Client: An isoleucine on a loop of my target, a bacterial DUF86 domain-containing protein, meets both helices of a 72-residue minibinder.

The target: MQKDLISNQFHDIEKSRDLLQASVDKYIPYDVEHIYTPDELEYYDSLSFRFEKCVELTLNFFRSLELFLDLKQSDTMRDRLLAMQKIEIVDDIDFWKEARLLRNKVAHAYLPDEIKDIYQKIFDNSKKIFATIERIKVYLTTRVEKKEQAVKESEGTHGDEKESEEKVEKIPFKK

The starting binder: SPIIAKIILGIIYLIRGLRELRRLRREARRAAGGGTEAERERLRAAQRRTMRVIVNASEVIALMSKKLRALQ

Predicted complex (target, then binder):
Amino acid sequence: MQKDLISNQFHDIEKSRDLLQASVDKYIPYDVEHIYTPDELEYYDSLSFRFEKCVELTLNFFRSLELFLDLKQSDTMRDRLLAMQKIEIVDDIDFWKEARLLRNKVAHAYLPDEIKDIYQKIFDNSKKIFATIERIKVYLTTRVEKKEQAVKESEGTHGDEKESEEKVEKIPFKK
Amino acid sequence: SPIIAKIILGIIYLIRGLRELRRLRREARRAAGGGTEAERERLRAAQRRTMRVIVNASEVIALMSKKLRALQ
């Protein structure tokens, strides 16, 4: 139950990451001297929306990860980020706090110089999000491997569930 | 001149943006009476985008006008 929830939520994060990557790959810095059409501004709307979605899905995942690991259920986002830092998933707590604030800044910004700065920060911060998602992937992969090894050691000779699980696990990370 | 061309283009989009904002506000009033939440959110997003067109055009006009004066 909890393993399926964590796996499903992480797959949702990976899908969100792929969409954000698509926007980041096409990124052009905002030009304060350019007259933008509504269609051109839709690109920037998509970039900020995909960034926000990725941040929120990842922060929600940290709550679920605390449950999965039987950790203390943090009362604040700051404490949750500290817990994720202790297990080396998060390397910069202040980054994640700023990432949440960037959504609010986009919603209230209309002046070209403000917009230019905000989108540049979204672009730069997207790279740090991708790095964090990769650390999550490594963490989950490593923990699954340790759990499978511990089960084999505790079961001895009739713990050969490896045949069933390895048929399934040879596929999961190729998506 | 590229400066004058941008001022003219800015004025065009300012006028278009103001017309579109008026239209969107009228449509939003109708949706408030019976629309879905998805429709209301789409209209709010369109209004924000249209406001950005208006402000962008106004700021480029101001910036280009300042550059034009500096050439004198």

Consultant: Every structure and every change in binding here is predicted, not measured. Each step is compared with the parent sequence, the best design so far. Substitutions are always in the binder, and the residues they contact are the target's.

Client: Step 1 is R52F with E59M. R52 forms a salt bridge with target D45, hydrogen-bonds to Y119 and the backbone of V106 and A109, and touches Y110 and I115. E59 rests on P112.

Consultant: The pair ranks far lower, with no reliable binding pose. Phenylalanine cannot replace arginine's polar network, a likely cause, though E59M may contribute.

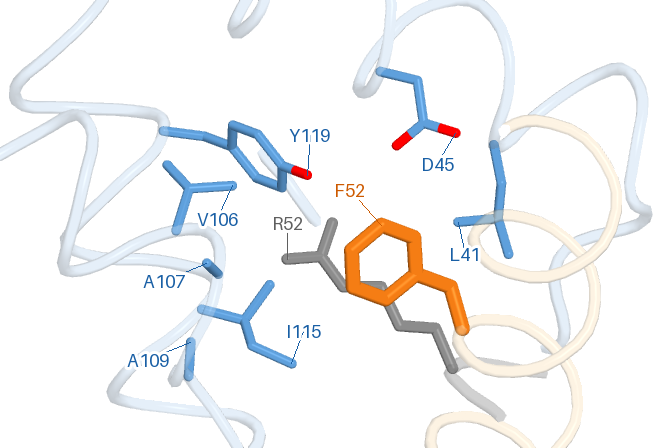
R52F near target D45, V106, A109 and Y119, with the old side chain gray, the new one orange and target residues blue. In every panel, a dashed line is a polar contact in that particular model; only those that persist from model to model count as bonds in the text.

Client: Step 2 pairs R49A with N56H. R49 lies against P38, L41 and E42 and forms a salt bridge with D45; N56 hydrogen-bonds to the backbone of H34 and Y36.

Consultant: It comes out behind in the prediction. H56 keeps the H34 bond, adds one to Y30 and touches V32 and P112, while binder R48 reaches H108. But A49 has no lasting contact, and R52 loses D45 and Y119. Losing both salt bridges probably outweighs the gains.

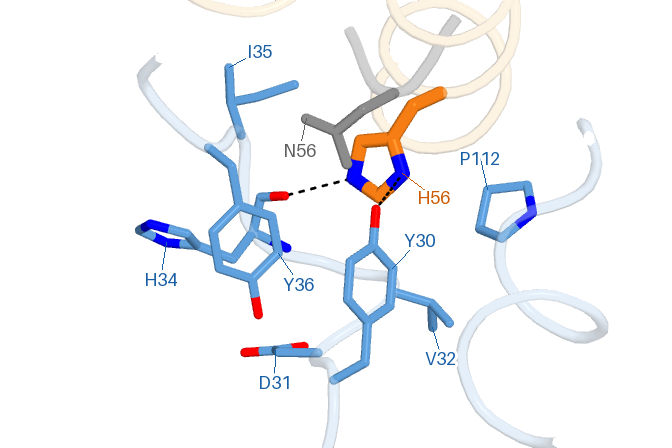
N56H among target Y30, V32, H34, Y36 and P112.

Client: What of K6H and R49K in step 3? K6 hydrogen-bonds to the E33 backbone, and R49 pairs with D45.

Consultant: They are predicted to impair binding severely, and no dependable pose emerges. Lysine keeps the charge, so arginine's shape may matter, or histidine may fall short of E33.

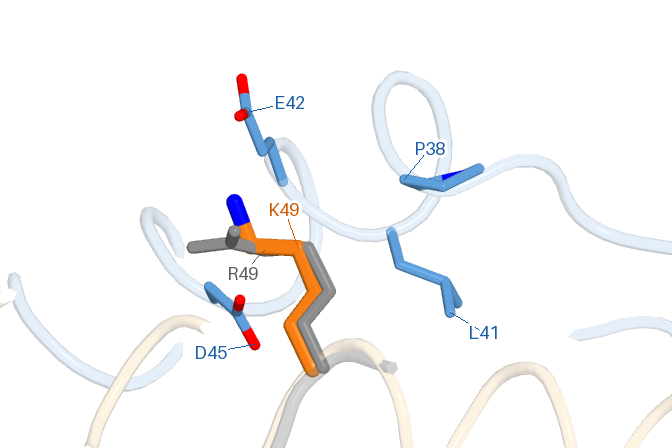
R49K laid onto the parent's pose, beside target P38, L41, E42 and D45.

Client: Step 4 makes E59D, at the P112 contact, and V60P, where valine touches E33 and I35.

Consultant: This underperforms badly in silico, leaving the pose uncertain. Proline lacks the backbone hydrogen a helix needs and probably distorts the second helix.

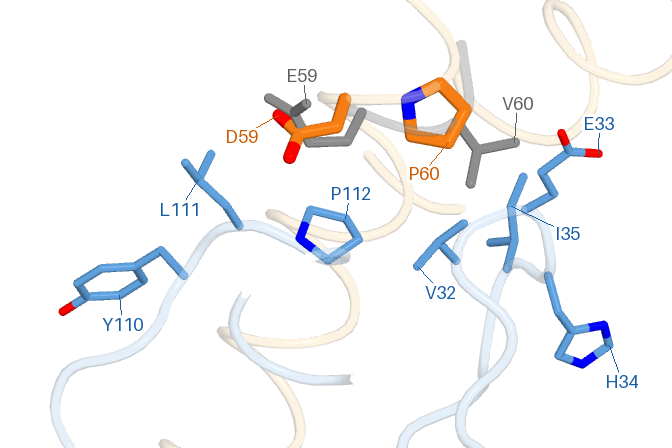
V60P and E59D near target E33, I35 and P112.

Client: Step 5 brings G10W and V55W. G10 grazes I35, and V55 sits against Y110 and L111.

Consultant: The variant falls far behind in the prediction and cannot be placed with confidence. Either tryptophan could be too large for its space.

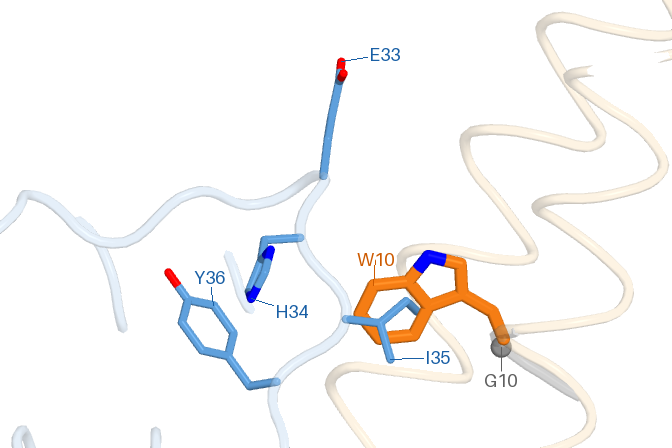
G10W laid onto the parent's pose, beside target E33 through Y36.

Client: Step 6, K6Q with N56Y, changes the side chains bonded to the backbone of E33, H34 and Y36.

Consultant: It is predicted to destabilize the complex greatly, and no clear pose results. Tyrosine probably cannot reproduce the compact amide's two hydrogen bonds, although K6Q may share the blame.

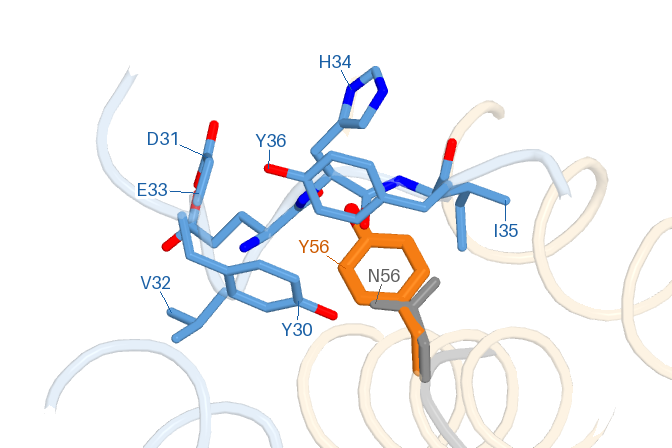
N56Y laid onto the parent's pose, beside target Y30 through Y36.

Client: Step 7 combines E59Y and V60N. The glutamate touches P112, the valine E33 and I35.

Consultant: This ranks higher, and both substitutions enter the parent sequence. Y59 covers V32 and P112, while N60 keeps valine's contacts and hydrogen-bonds to the V32 backbone. Elsewhere in the binder, K6 gains I35, R48 gains Y110 and M64 loses E33. The ring's broader packing and the new bond could each help.

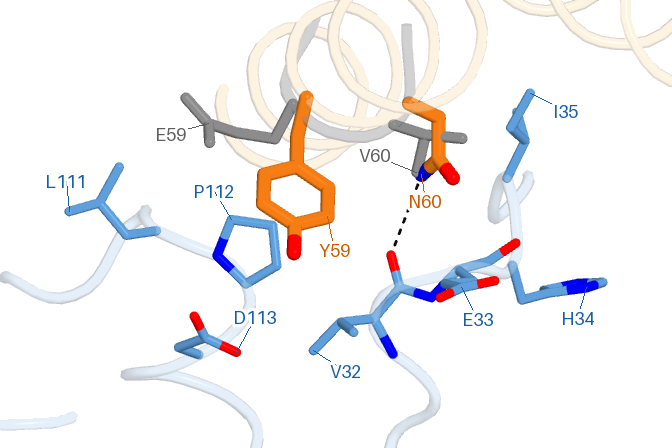
V60N and E59Y with target V32, E33, I35 and P112.

Client: Step 8 is R48W with V53F. R48 now leans on A107 and Y110, and V53 on P38.

Consultant: It ranks far below the new parent sequence, without a trustworthy pose. Two large rings may crowd this face of the helix.

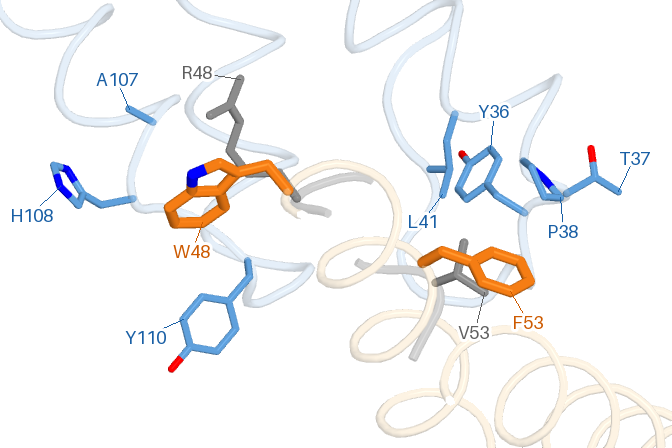
V53F and R48W near target P38, L41, A107 and Y110.

Client: And R48Y with V53L, at those same contacts, in step 9?

Consultant: That is predicted to impair binding sharply. Y48 touches H108 and Y110, and L53 touches P38 and L41. However, binder R49 loses L41 and E42, and R52 its Y119 bond, suggesting that the newcomers displace these arginines.

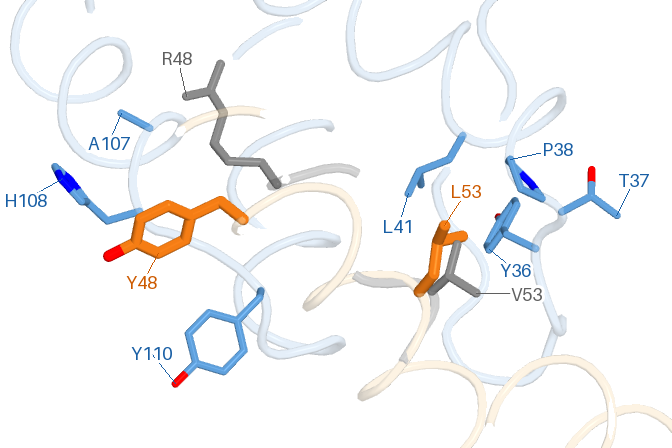
V53L and R48Y near target P38, L41, H108 and Y110.

Client: Step 10 makes Y13F and A45G. Y13 lies on I35 and T37; binder A45 only brushes target D45.

Consultant: The ranking is essentially level, so the parent sequence stays. F13 touches I35, Y36 and T37, and G45 makes no lasting contact. The tyrosine hydroxyl seems dispensable.

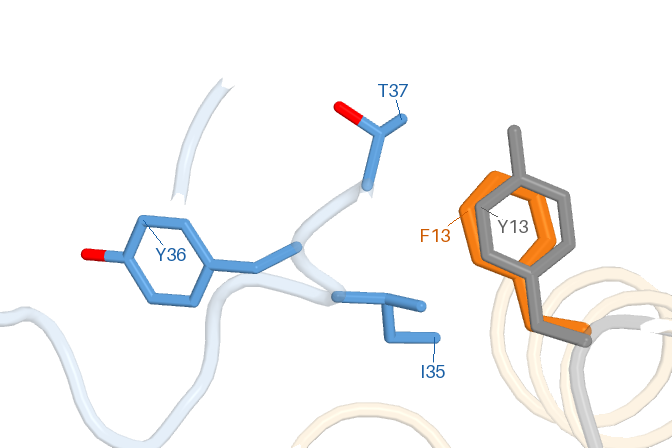
Y13F beside target I35, Y36 and T37.

Client: Step 11 joins K6H and G10L. K6 holds the E33 backbone and touches I35, which G10 just skims.

Consultant: It underperforms heavily in silico, with no settled pose. Both variants containing K6H fare poorly, as do both that enlarge G10, so either the lysine's loss or crowding could be responsible.

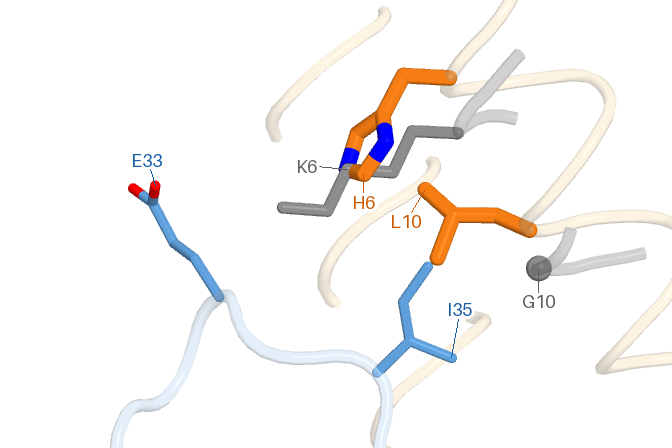
K6H and G10L beside target E33 and I35.

Client: Step 12 is R48M with M51F. Both old residues touch Y110, and R48 also meets A107.

Consultant: This one ranks lower. Both replacements still reach Y110, but the A107 contact goes and binder V55 loses L111. Greater hydrophobicity apparently does not ensure a better fit here.

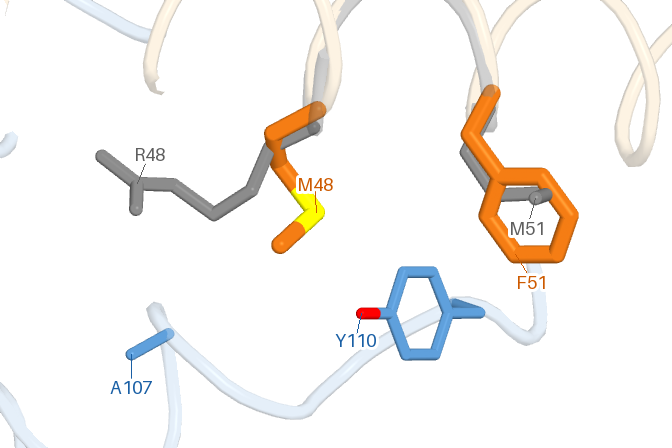
R48M and M51F beside target A107 and Y110.

Client: In step 13, Y59V replaces the ring on V32 and P112, and K67L the lysine paired with E33.

Consultant: The prediction puts it far behind. V59 retains only P112, L67 has no stable partner, and binder L63 loses E33. Reduced packing and the missing salt bridge are both plausible causes.

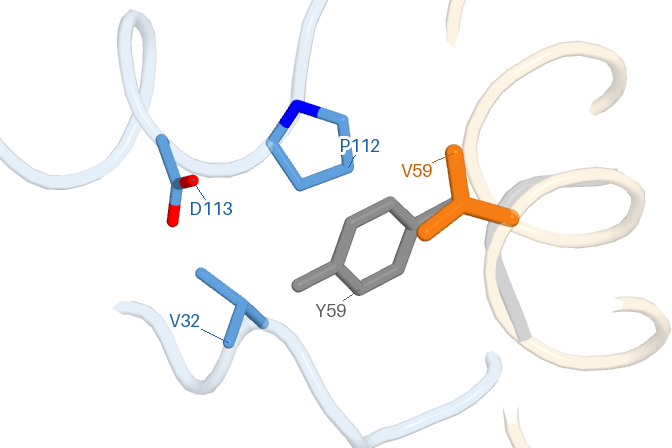
Y59V near target V32, P112 and D113.

Client: Step 14 has M51R, at the Y110 contact, and N60V, where asparagine bonds to the V32 backbone.

Consultant: It is predicted to destabilize the complex markedly. R51 hydrogen-bonds to Y110 and binder M64 regains E33, but the V32 bond disappears. K6 also loses I35, R48 loses A107 and V55 loses L111. That fits a useful role for N60 without isolating it.

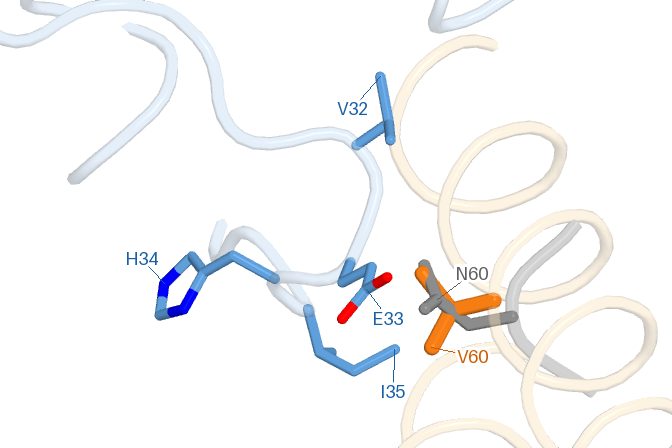
N60V beside target V32 through I35.

Client: Step 15 pairs L9Y with Y13I. Both old residues touch I35, and Y13 also reaches T37.

Consultant: It outperforms the parent sequence in silico, and both substitutions carry forward. Y9 and I13 each touch just I35. The ring and branched chain may fit better this way round, but the contacts do not explain the gain.

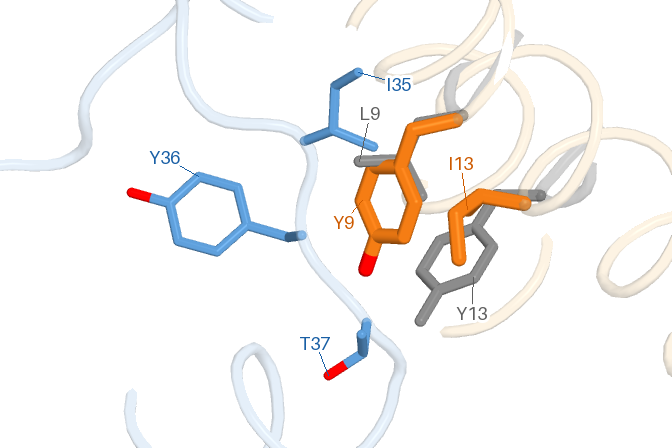
Y13I and L9Y beside target I35, Y36 and T37.

Client: Step 16 is A38R with V55I. Binder A38 has no regular target partner, while V55 touches Y110 and L111.

Consultant: Predicted binding is about unchanged, and neither is kept. R38 finds no lasting contact, and I55 retains only Y110, so losing L111 appears tolerable here.

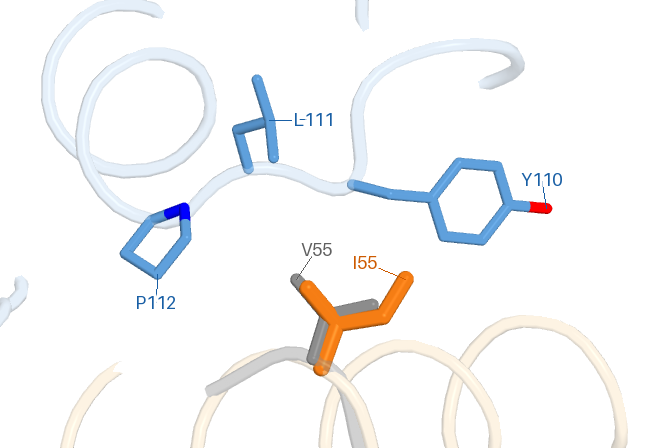
V55I near target Y110, L111 and P112.

Client: Which design is best overall?

Consultant: The one carrying L9Y, Y13I, E59Y and V60N. It ranks far higher than the start, with a confidently predicted interface.

Its sequence: SPIIAKIIYGIIILIRGLRELRRLRREARRAAGGGTEAERERLRAAQRRTMRVIVNASYNIALMSKKLRALQ

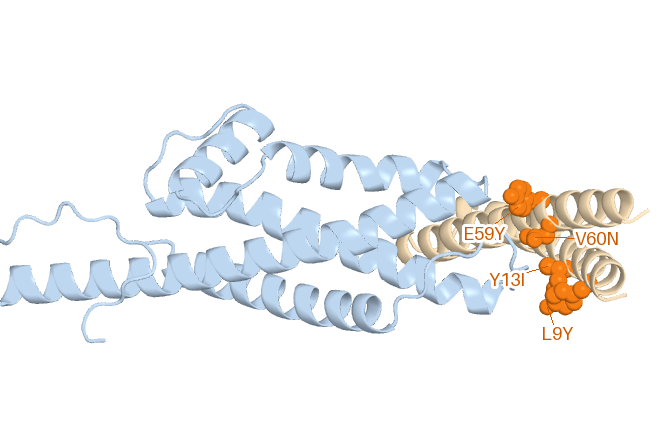
The final complex, with the target pale blue, the binder pale orange and side chains that differ from the start as orange spheres.

Client: What does this target want from a binder?

Consultant: The predictions favor polar side chains that bond to the backbone of its loops: binder K6 to E33, N56 to H34 and Y36, N60 to V32, and R52 to V106 and A109, with a further bond to the Y119 side chain. Positive charges at R49 and K67 complement target D45 and E33.

Around these, they favor fitted packing: binder Y9 and I13 on I35, Y59 across V32 and P112, a small V53 on P38, and R48, M51 and V55 around Y110. They argue against proline in the second helix, large residues at binder positions 10 and 53, tryptophan at 55, and replacing the polar anchors. Since substitutions come in pairs, each single-position preference remains an inference.